User: One histidine stands out on this target's surface: in HPt domain-containing proteins, a conserved histidine relays phosphoryl groups between signalling partners. The target here is one such protein, from Verrucomicrobiota, and the binder is a nanobody.
Target sequence: MTTQPPTAELADLAEGLGHENVRTLVRTFLRDFPQSLIELASGDRRTQHRQAHSLKSNTRLIGMHELSARLALLEDRLAEEKGGDLTSQEFAAIEAEFAAVAAVLQEFARE
Starting nanobody sequence: QVQLQESGGGSVQAGGSLRLSCVASGSDSIILLVDWYRQAPGKQRELVAGISFVGRTAYGDFVKGRFTISRDNAKNTVYLQMDSLKPEDTAVYYCAAIVLKGGGGIDEYWGHGTQVTVSS

Predicted starting complex, target first:
Amino acid sequence: MTTQPPTAELADLAEGLGHENVRTLVRTFLRDFPQSLIELASGDRRTQHRQAHSLKSNTRLIGMHELSARLALLEDRLAEEKGGDLTSQEFAAIEAEFAAVAAVLQEFARE
Amino acid sequence: QVQLQESGGGSVQAGGSLRLSCVASGSDSIILLVDWYRQAPGKQRELVAGISFVGRTAYGDFVKGRFTISRDNAKNTVYLQMDSLKPEDTAVYYCAAIVLKGGGGIDEYWGHGTQVTVSS
Repeated sequence: MTTQPPTAELADLAEGLGHENVRTLVRTFLRDFPQSLIELASGDRRTQHRQAHSLKSNTRLIGMHELSARLALLEDRLAEEKGGDLTSQEFAAIEAEFAAVAAVLQEFARE
Repeated sequence: QVQLQESGGGSVQAGGSLRLSCVASGSDSIILLVDWYRQAPGKQRELVAGISFVGRTAYGDFVKGRFTISRDNAKNTVYLQMDSLKPEDTAVYYCAAIVLKGGGGIDEYWGHGTQVTVSS
């Protein structure tokens, strides 16, 4: 059974780059995201800002816009000297949103 | 290794126009997304515009139709046409690219920036 790309952005990329390249992109995203979350949770502020930026851009690329918007707000706050640190509630929300979409991304990437 | 080089910055009077270019070079990489960011002294870096491999665009709210991003895949070049420039557009403008490398890695690369100065 051929799995459809789960977002319009991924569908467009598959049309332009071919499904195998886009599956490779999604596999790489899924492989790297857990480590990025670890660094976001436990890194110093510069590391946290860098990870928020990277995750925001990667999630926008693949069409995860709600998560990308959350990460963009976090990125902006972490860039300010007086901005508040990442809270455990925010981190849990990021994890939960990723988990909600990960199964669909994993199924797409398997093929 | 991908390298990005911006050009086209400079000084203009308010109401004027500039066209920025971001040229990517490197082997075995597919450029998936190119963003323009800007940073003014004392301010946070902010997204100006972005364009994907297939031409999907995004713009920062402050752009309000004044800037247009476009892409020439054959030349590995992304353009930012900036019209109706205002003094508050004064900043260093950076391009950043998300690339799919040979072998499957995803990396981000940044240019060194180009200064845009808009005088009233």
Where does the nanobody sit before anything is changed?

Reply: Residues are numbered by simple counting along each chain. Everything here about structure and binding is inferred by computation; none of it has been observed in an experiment. In the starting model, the nanobody's Glu108 and Tyr37 both meet the target's His53. Next to that polar patch, CDR1 and CDR3 cover a greasy strip that includes the target's Leu17, Leu25 and Leu61. CDR2 reaches toward an acidic stretch with Glu9 and Asp12, and the nanobody's Asp35 forms a salt bridge with the target's Arg60.

User: Take a first mutant with three substitutions together: I30N in CDR1, F53M in CDR2 and I106M in CDR3. How does it compare with the start?

Reply: It is more likely to bind, by the model, so all three substitutions carry forward as the running best. Asn30 still touches the target's Leu17, as Ile30 did. Met53 keeps Phe53's contacts with Gly16 and Leu17 and adds Leu13. Met106 stays on Leu25 but exchanges Thr28 for Asn58. Nearby, the nanobody's Leu100 now meets Leu17 and Leu25, while Gly104 loses a backbone hydrogen bond to Thr28. Methionine's long, flexible, nonpolar side chain probably suits this strip, but the three changes came together, so none can claim the gain.

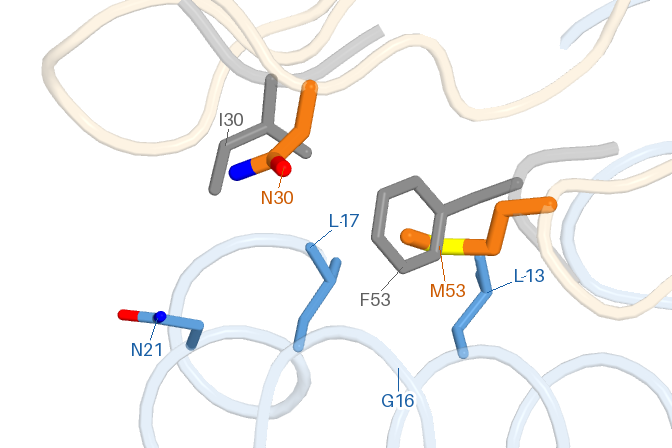
Close-up of I30N and F53M, with the old side chains in gray, the new ones in orange and the target's Leu13, Gly16, Leu17 and Asn21 in blue. Here and below, any dashes link polar atoms that lie close in one sampled model; the text goes by what most predictions agree on, which may be fewer bonds.

User: Next is D35W, in CDR1. It swaps a small acid for a large aromatic ring. What does the model say?

Reply: This mutant is much less likely to bind, by the model, and the running best keeps Asp35. There, Asp35 pairs its negative charge with the positive charge of the target's Arg60. With Trp35, the model can no longer place the nanobody with any confidence, so there are no new contacts to interpret. A plausible reason is that tryptophan carries no charge to pair with Arg60 and is far bulkier than the residue it replaces.

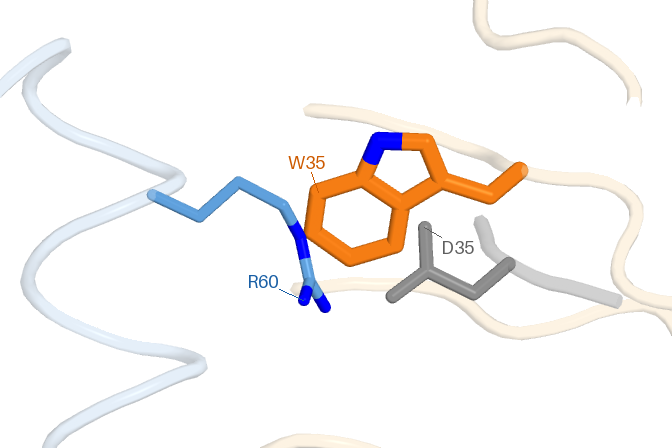
Close-up of D35W beside the target's Arg60.

User: Staying in CDR1, what about L32T, which makes the side chain smaller and more polar?

Reply: By the model, that mutant is much less likely to bind, and Leu32 stays. In the running best, Leu32 fills in against three target leucines: Leu13, Leu17 and Leu61. Thr32 keeps only Leu13. Other parts shift too: Asn30 leaves Leu17, and Tyr37 loses its hydrogen bond to Lys56, although Ser52 gains one to Asp12. The likely reason is lost hydrophobic contact, since threonine offers less nonpolar surface to a leucine-rich patch.

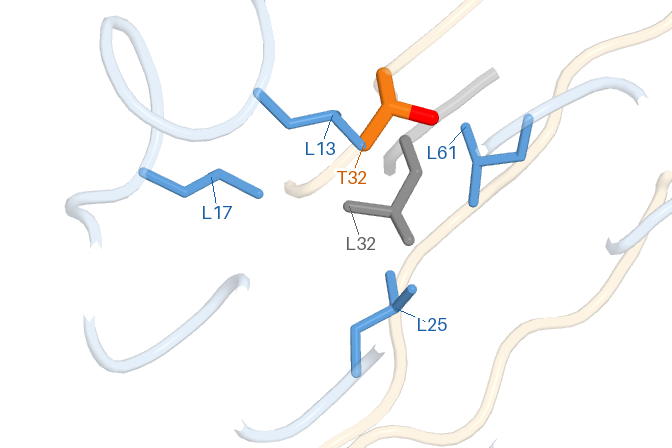
Close-up of L32T with the target's Leu13, Leu17, Leu25 and Leu61.

User: Now G104D in CDR3, where a residue with no side chain gains a negative charge.

Reply: The model rates this mutant less likely to bind, so Gly104 is kept. That may surprise, because Asp104 forms a salt bridge with the target's Arg31, and its backbone hydrogen-bonds to Thr28. Gly104 only brushes Thr24, Leu25 and Thr28. Yet the neighbouring Gly103 gives up its own backbone hydrogen bond to Thr28, and Leu100 comes away from Leu25. Perhaps the added side chain disturbs a loop that was already well placed, though the contacts alone don't settle it.

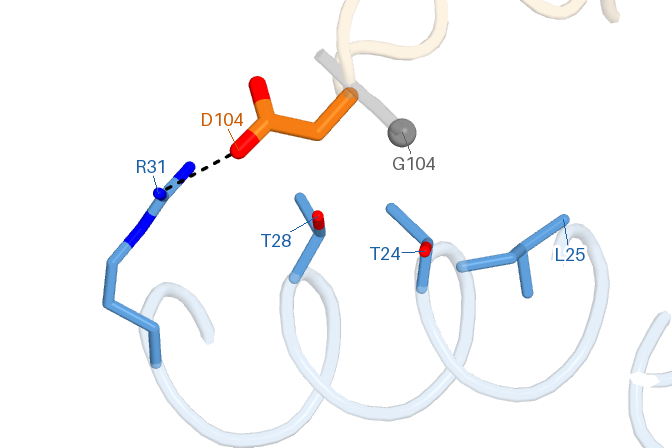
Close-up of G104D with the target's Thr24, Leu25, Thr28 and Arg31.

User: Consider a CDR2 mutant with three substitutions: M53Q, V54A and R56G. Does trimming and polarizing this loop help?

Reply: No; it is less likely to bind, by the model, and the running best is unchanged. Gln53 holds on to Leu17 but loses Leu13 and Gly16. Ala54 still touches Asp12, as Val54 did. Gly56 has no lasting contact, whereas Arg56 lies against Ala8 and Glu9 and forms a salt bridge with Asp12. The mutant thus gives up both nonpolar contact and a charge pair, which probably hurts, but the share owed to each substitution can't be separated here.

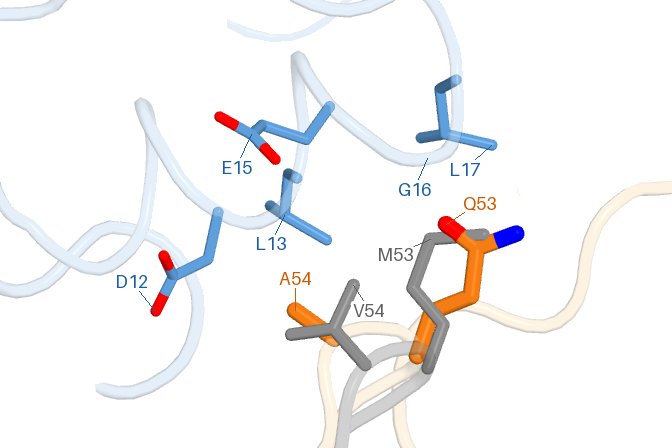
Close-up of M53Q and V54A with the target's Asp12, Leu13, Glu15, Gly16 and Leu17.

User: M106S, in CDR3, tests one of the earlier methionines on its own. How does a small polar residue do there?

Reply: The mutant is less likely to bind, by the model, so Met106 remains. Met106 covers the target's Leu25 and Asn58. Ser106 makes a hydrogen bond to Asn58 but no longer reaches Leu25, and Leu100 lets go of Leu25 as well. One new polar contact apparently doesn't repay the lost nonpolar surface around that leucine.

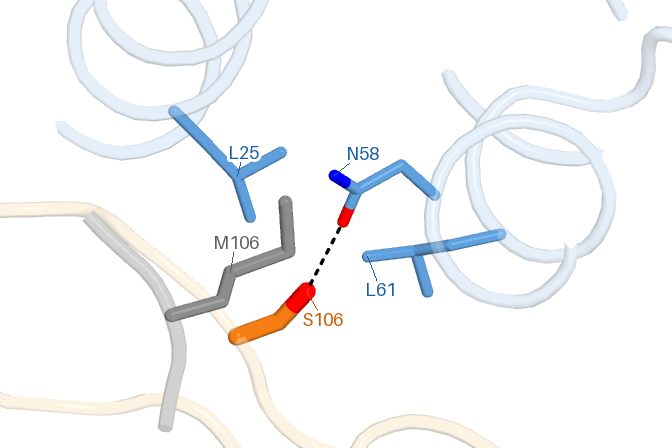
Close-up of M106S with the target's Leu25, Asn58 and Leu61.

User: Back to CDR1 with L32N. Asparagine is nearer to leucine in size than threonine is. Does that matter?

Reply: It doesn't rescue the position: the mutant is much less likely to bind, by the model. Leu32 again stays in the running best, against Leu13, Leu17 and Leu61. With Asn32, the nanobody has no reliably predicted placement at all. Since asparagine is close to leucine in size, polarity looks like the common problem in both mutants: an amide, like a hydroxyl, is a poor match for three leucines.

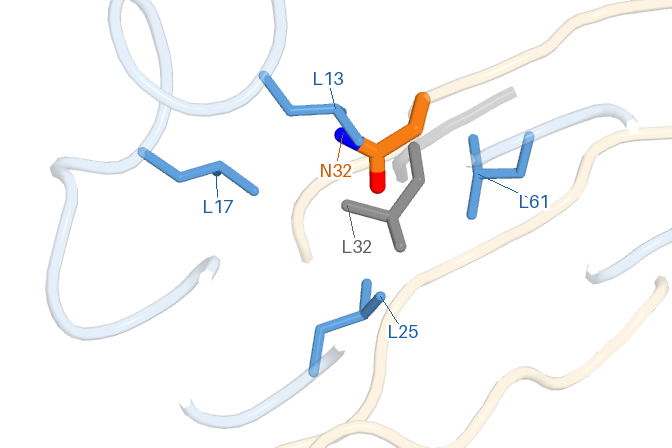
Close-up of L32N with the target's Leu13, Leu17, Leu25 and Leu61.

User: E108Y, in CDR3, sits near the histidine we began with. Tyrosine can hydrogen-bond and also has a ring. What is the result?

Reply: The mutant is much less likely to bind, by the model, and Glu108 is retained. Glu108 both hydrogen-bonds to the target's His53 and lies against it. Once Tyr108 is there, the predicted placement becomes unreliable, so the fate of that contact can't be read. Tyrosine is larger and lacks glutamate's negative charge, and either difference could be to blame.

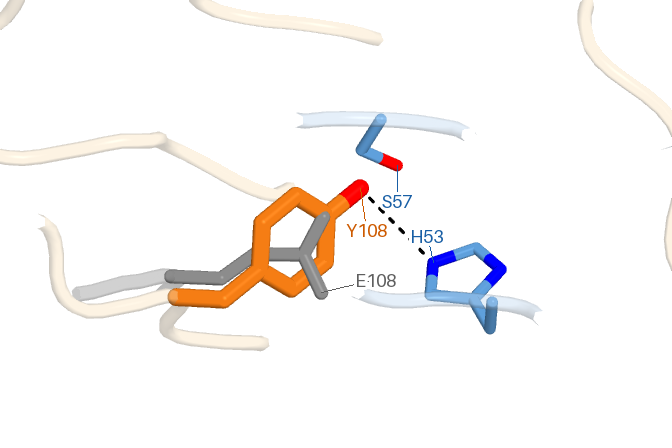
Close-up of E108Y with the target's His53 and Ser57.

User: How about G103Q, which puts a long polar side chain on the CDR3 loop?

Reply: It is about as likely to bind as the running best, by the model, so the change isn't carried forward. Gly103 hydrogen-bonds to the target's Thr28 through its backbone, and Gln103 does the same. The new side chain adds no listed contact. The result fits a position where the backbone does the work and the side chain matters little.

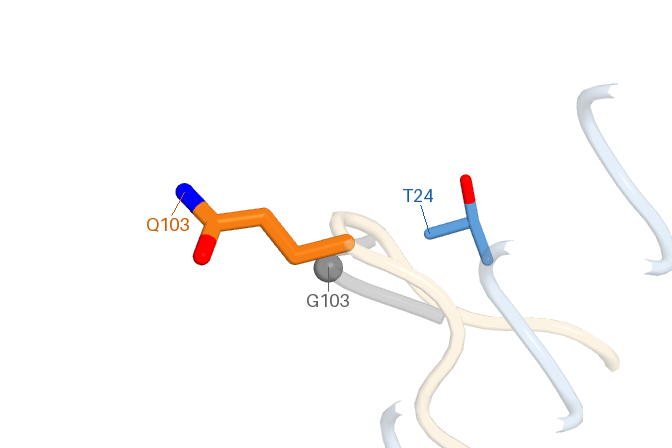
Close-up of G103Q near the target's Thr24.

User: The same residue can go one position along, as G104Q.

Reply: There the mutant is less likely to bind, by the model, and Gly104 stays. The backbone of Gln104 hydrogen-bonds to Thr28, but Gly103 loses its equivalent bond, so the contact moves along the loop without adding to the total. The same handover occurs with G104D. Because one replacement is charged and the other neutral, charge alone can't explain the pattern; having any sizeable side chain here may be the difficulty.

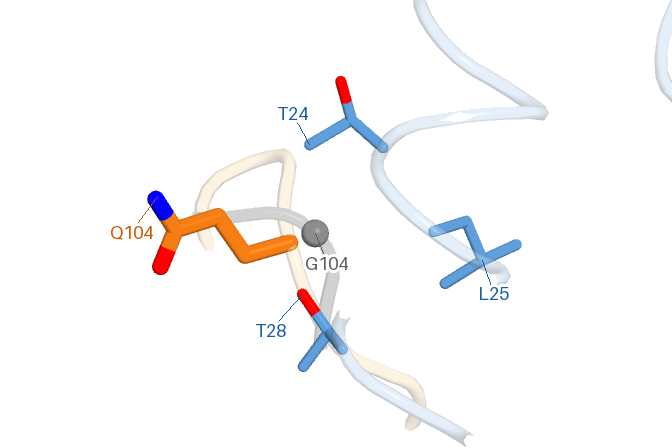
Close-up of G104Q with the target's Thr24, Leu25 and Thr28.

User: Then L100P, also in CDR3. Both residues are nonpolar, but proline is more rigid.

Reply: This mutant is much less likely to bind, by the model, so Leu100 is kept. Leu100 touches the target's Leu17 and Leu25, while Pro100 has no lasting contact with the target. Met106 picks up Leu61, which evidently isn't enough. Proline's smaller side chain and stiff backbone probably leave the leucines poorly covered.

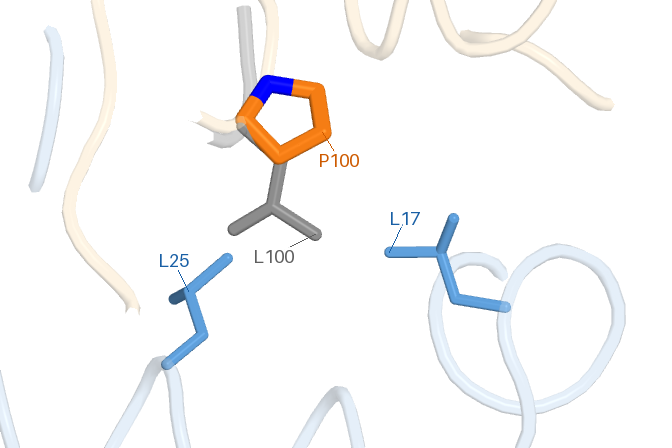
Close-up of L100P with the target's Leu17 and Leu25.

User: A three-part mutant spans all the loops: N30P in CDR1, M53L in CDR2 and G104P in CDR3. Where does it land?

Reply: It is much less likely to bind, by the model, and none of the three is adopted. Pro30 still meets Leu17. Leu53 keeps Leu13 and Leu17 but misses Gly16. Pro104 hydrogen-bonds to Thr28 through its backbone, as Gly103 ceases to do so. Leu32 and Leu100 both lose contact with Leu17. Two rigid prolines may have shifted the loops, but the model doesn't show which substitution does the damage.

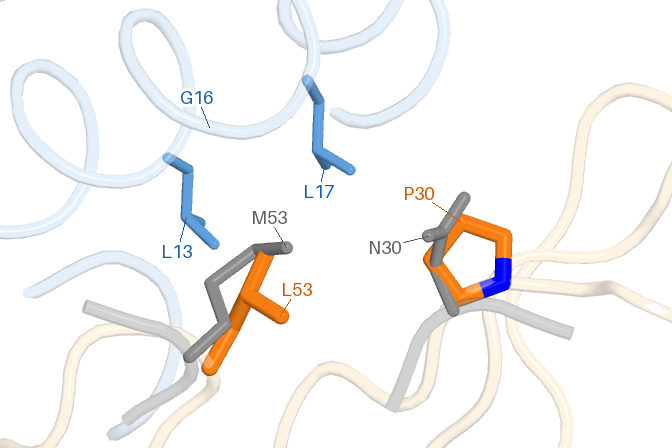
Close-up of N30P and M53L with the target's Leu13, Gly16 and Leu17.

User: A58F, in CDR2, replaces a very small side chain with an aromatic one. Is there room for it?

Reply: Apparently so: the mutant is more likely to bind, by the model, and Phe58 joins the running best. Ala58 has no lasting contact with the target, whereas Phe58 lies against Arg60. That is the same arginine that pairs with the nanobody's Asp35. An aromatic ring can pack well against an arginine side chain, which likely accounts for the gain.

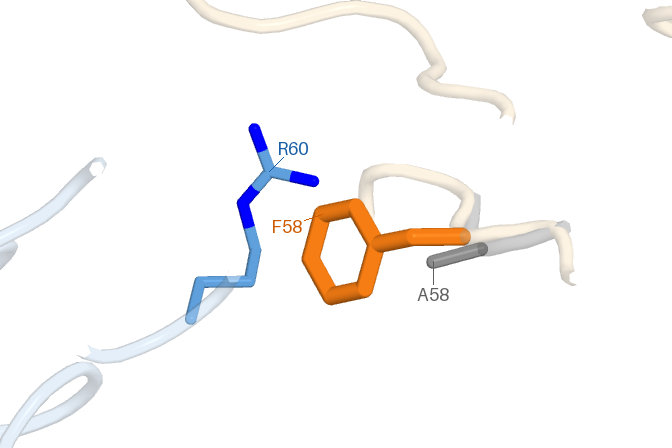
Close-up of A58F beside the target's Arg60.

User: With Phe58 in place, try R56H, also in CDR2.

Reply: That makes binding less likely, by the model, so Arg56 stays. Arg56 touches Ala8 and Glu9 and forms a salt bridge with Asp12. His56 keeps Glu9 and has a hydrogen bond to Asp12, but loses Ala8 and the salt bridge. Leu32 also drops Leu13. Histidine is shorter and usually less positively charged than arginine, so it is probably a weaker partner for this acidic stretch.

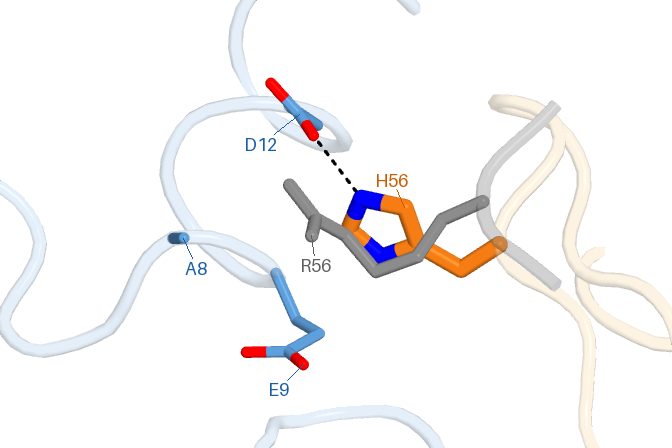
Close-up of R56H with the target's Ala8, Glu9 and Asp12.

User: And S52N, a slightly longer polar residue in the same loop?

Reply: The model finds this mutant more likely to bind, and Asn52 is carried forward alongside Phe58. Ser52 makes no steady contact in the previous best. Asn52 hydrogen-bonds to the target's Asp12, and Val54 adds contact with Glu15. Asparagine's extra reach probably helps it meet Asp12, which Arg56 already engages.

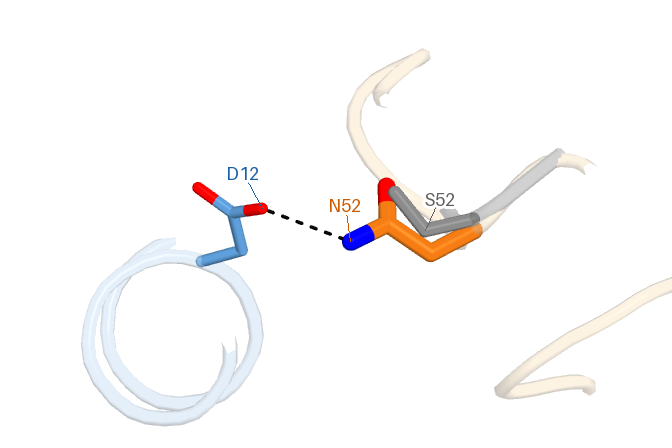
Close-up of S52N with the target's Asp12.

User: What of a mutant combining N52R and F58W in CDR2 with M106Q in CDR3?

Reply: It is much less likely to bind, by the model, so Asn52, Phe58 and Met106 all remain. Arg52 touches Glu9 and its side chain hydrogen-bonds to the backbone of Arg60 and Leu61, but it gives up Asp12 and brings a positive charge close to Arg60. Trp58 makes no lasting contact, and Gln106 only grazes Ser57, Asn58 and Leu61. Tyr37 also comes away from His53. Crowding like charges near Arg60 may contribute, but the substitutions can't be judged separately.

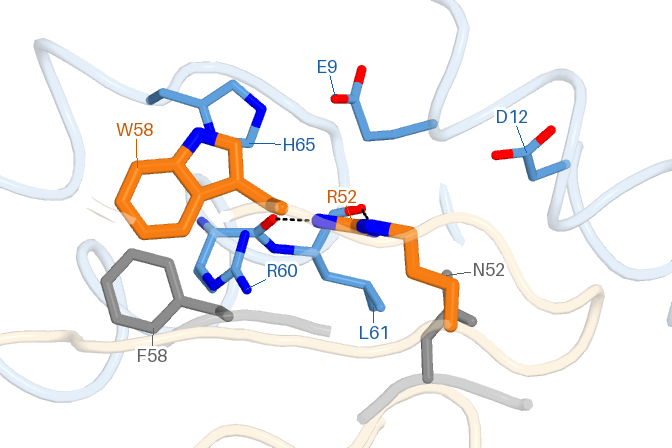
Close-up of N52R and F58W with the target's Glu9, Asp12, Arg60, Leu61 and His65.

User: So which design is the overall best, and what does it contain?

Reply: It is the S52N mutant, which carries I30N, S52N, F53M, A58F and I106M relative to the start. It is much more likely to bind than the starting design, by the model, and its interface is predicted with confidence.
Final nanobody sequence: QVQLQESGGGSVQAGGSLRLSCVASGSDSNILLVDWYRQAPGKQRELVAGINMVGRTFYGDFVKGRFTISRDNAKNTVYLQMDSLKPEDTAVYYCAAIVLKGGGGMDEYWGHGTQVTVSS

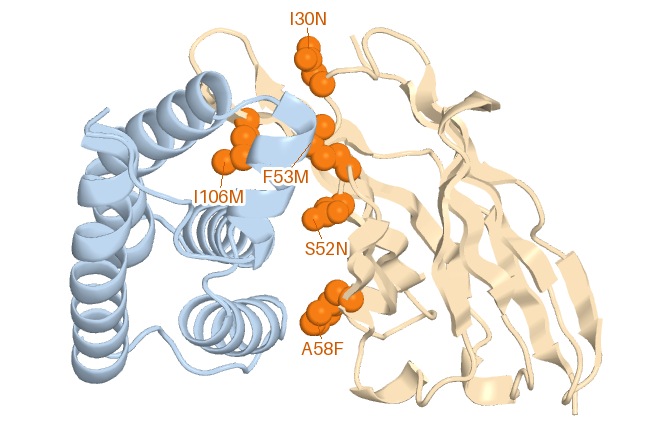
The whole final complex, with the target in pale blue, the nanobody in pale orange and the side chains that differ from the start as orange spheres.

User: What, then, does this target want from a binder?

Reply: The predictions favor matching each part of the surface with its own chemistry. Against Leu13, Leu17, Leu25 and Leu61, they favor nonpolar side chains: Leu32, Leu100 and Met106. Polar replacements at 32 and 106 do worse when tried alone, as does proline at 100. Met53 fits the same pattern, but it was only ever changed along with other residues.

Around the target's Arg60, they favor an acid at 35 and the aromatic Phe58; a tryptophan at 35 is best avoided. Facing Asp12 and Glu9, they favor Arg56 with Asn52 beside it, and histidine at 56 is a weaker substitute. At His53, they favor Glu108 over tyrosine.

On the CDR3 loop, position 103 tolerates glutamine, while 104 is best left as glycine. Arginine at 52, tryptophan at 58 and proline at 30 appear only in unsuccessful combinations, so they call for caution, not a firm verdict. A new hydrogen bond or salt bridge is no guarantee of a gain: G104D and M106S each add one and still come out less likely to bind, by the model, as neighbouring contacts are lost.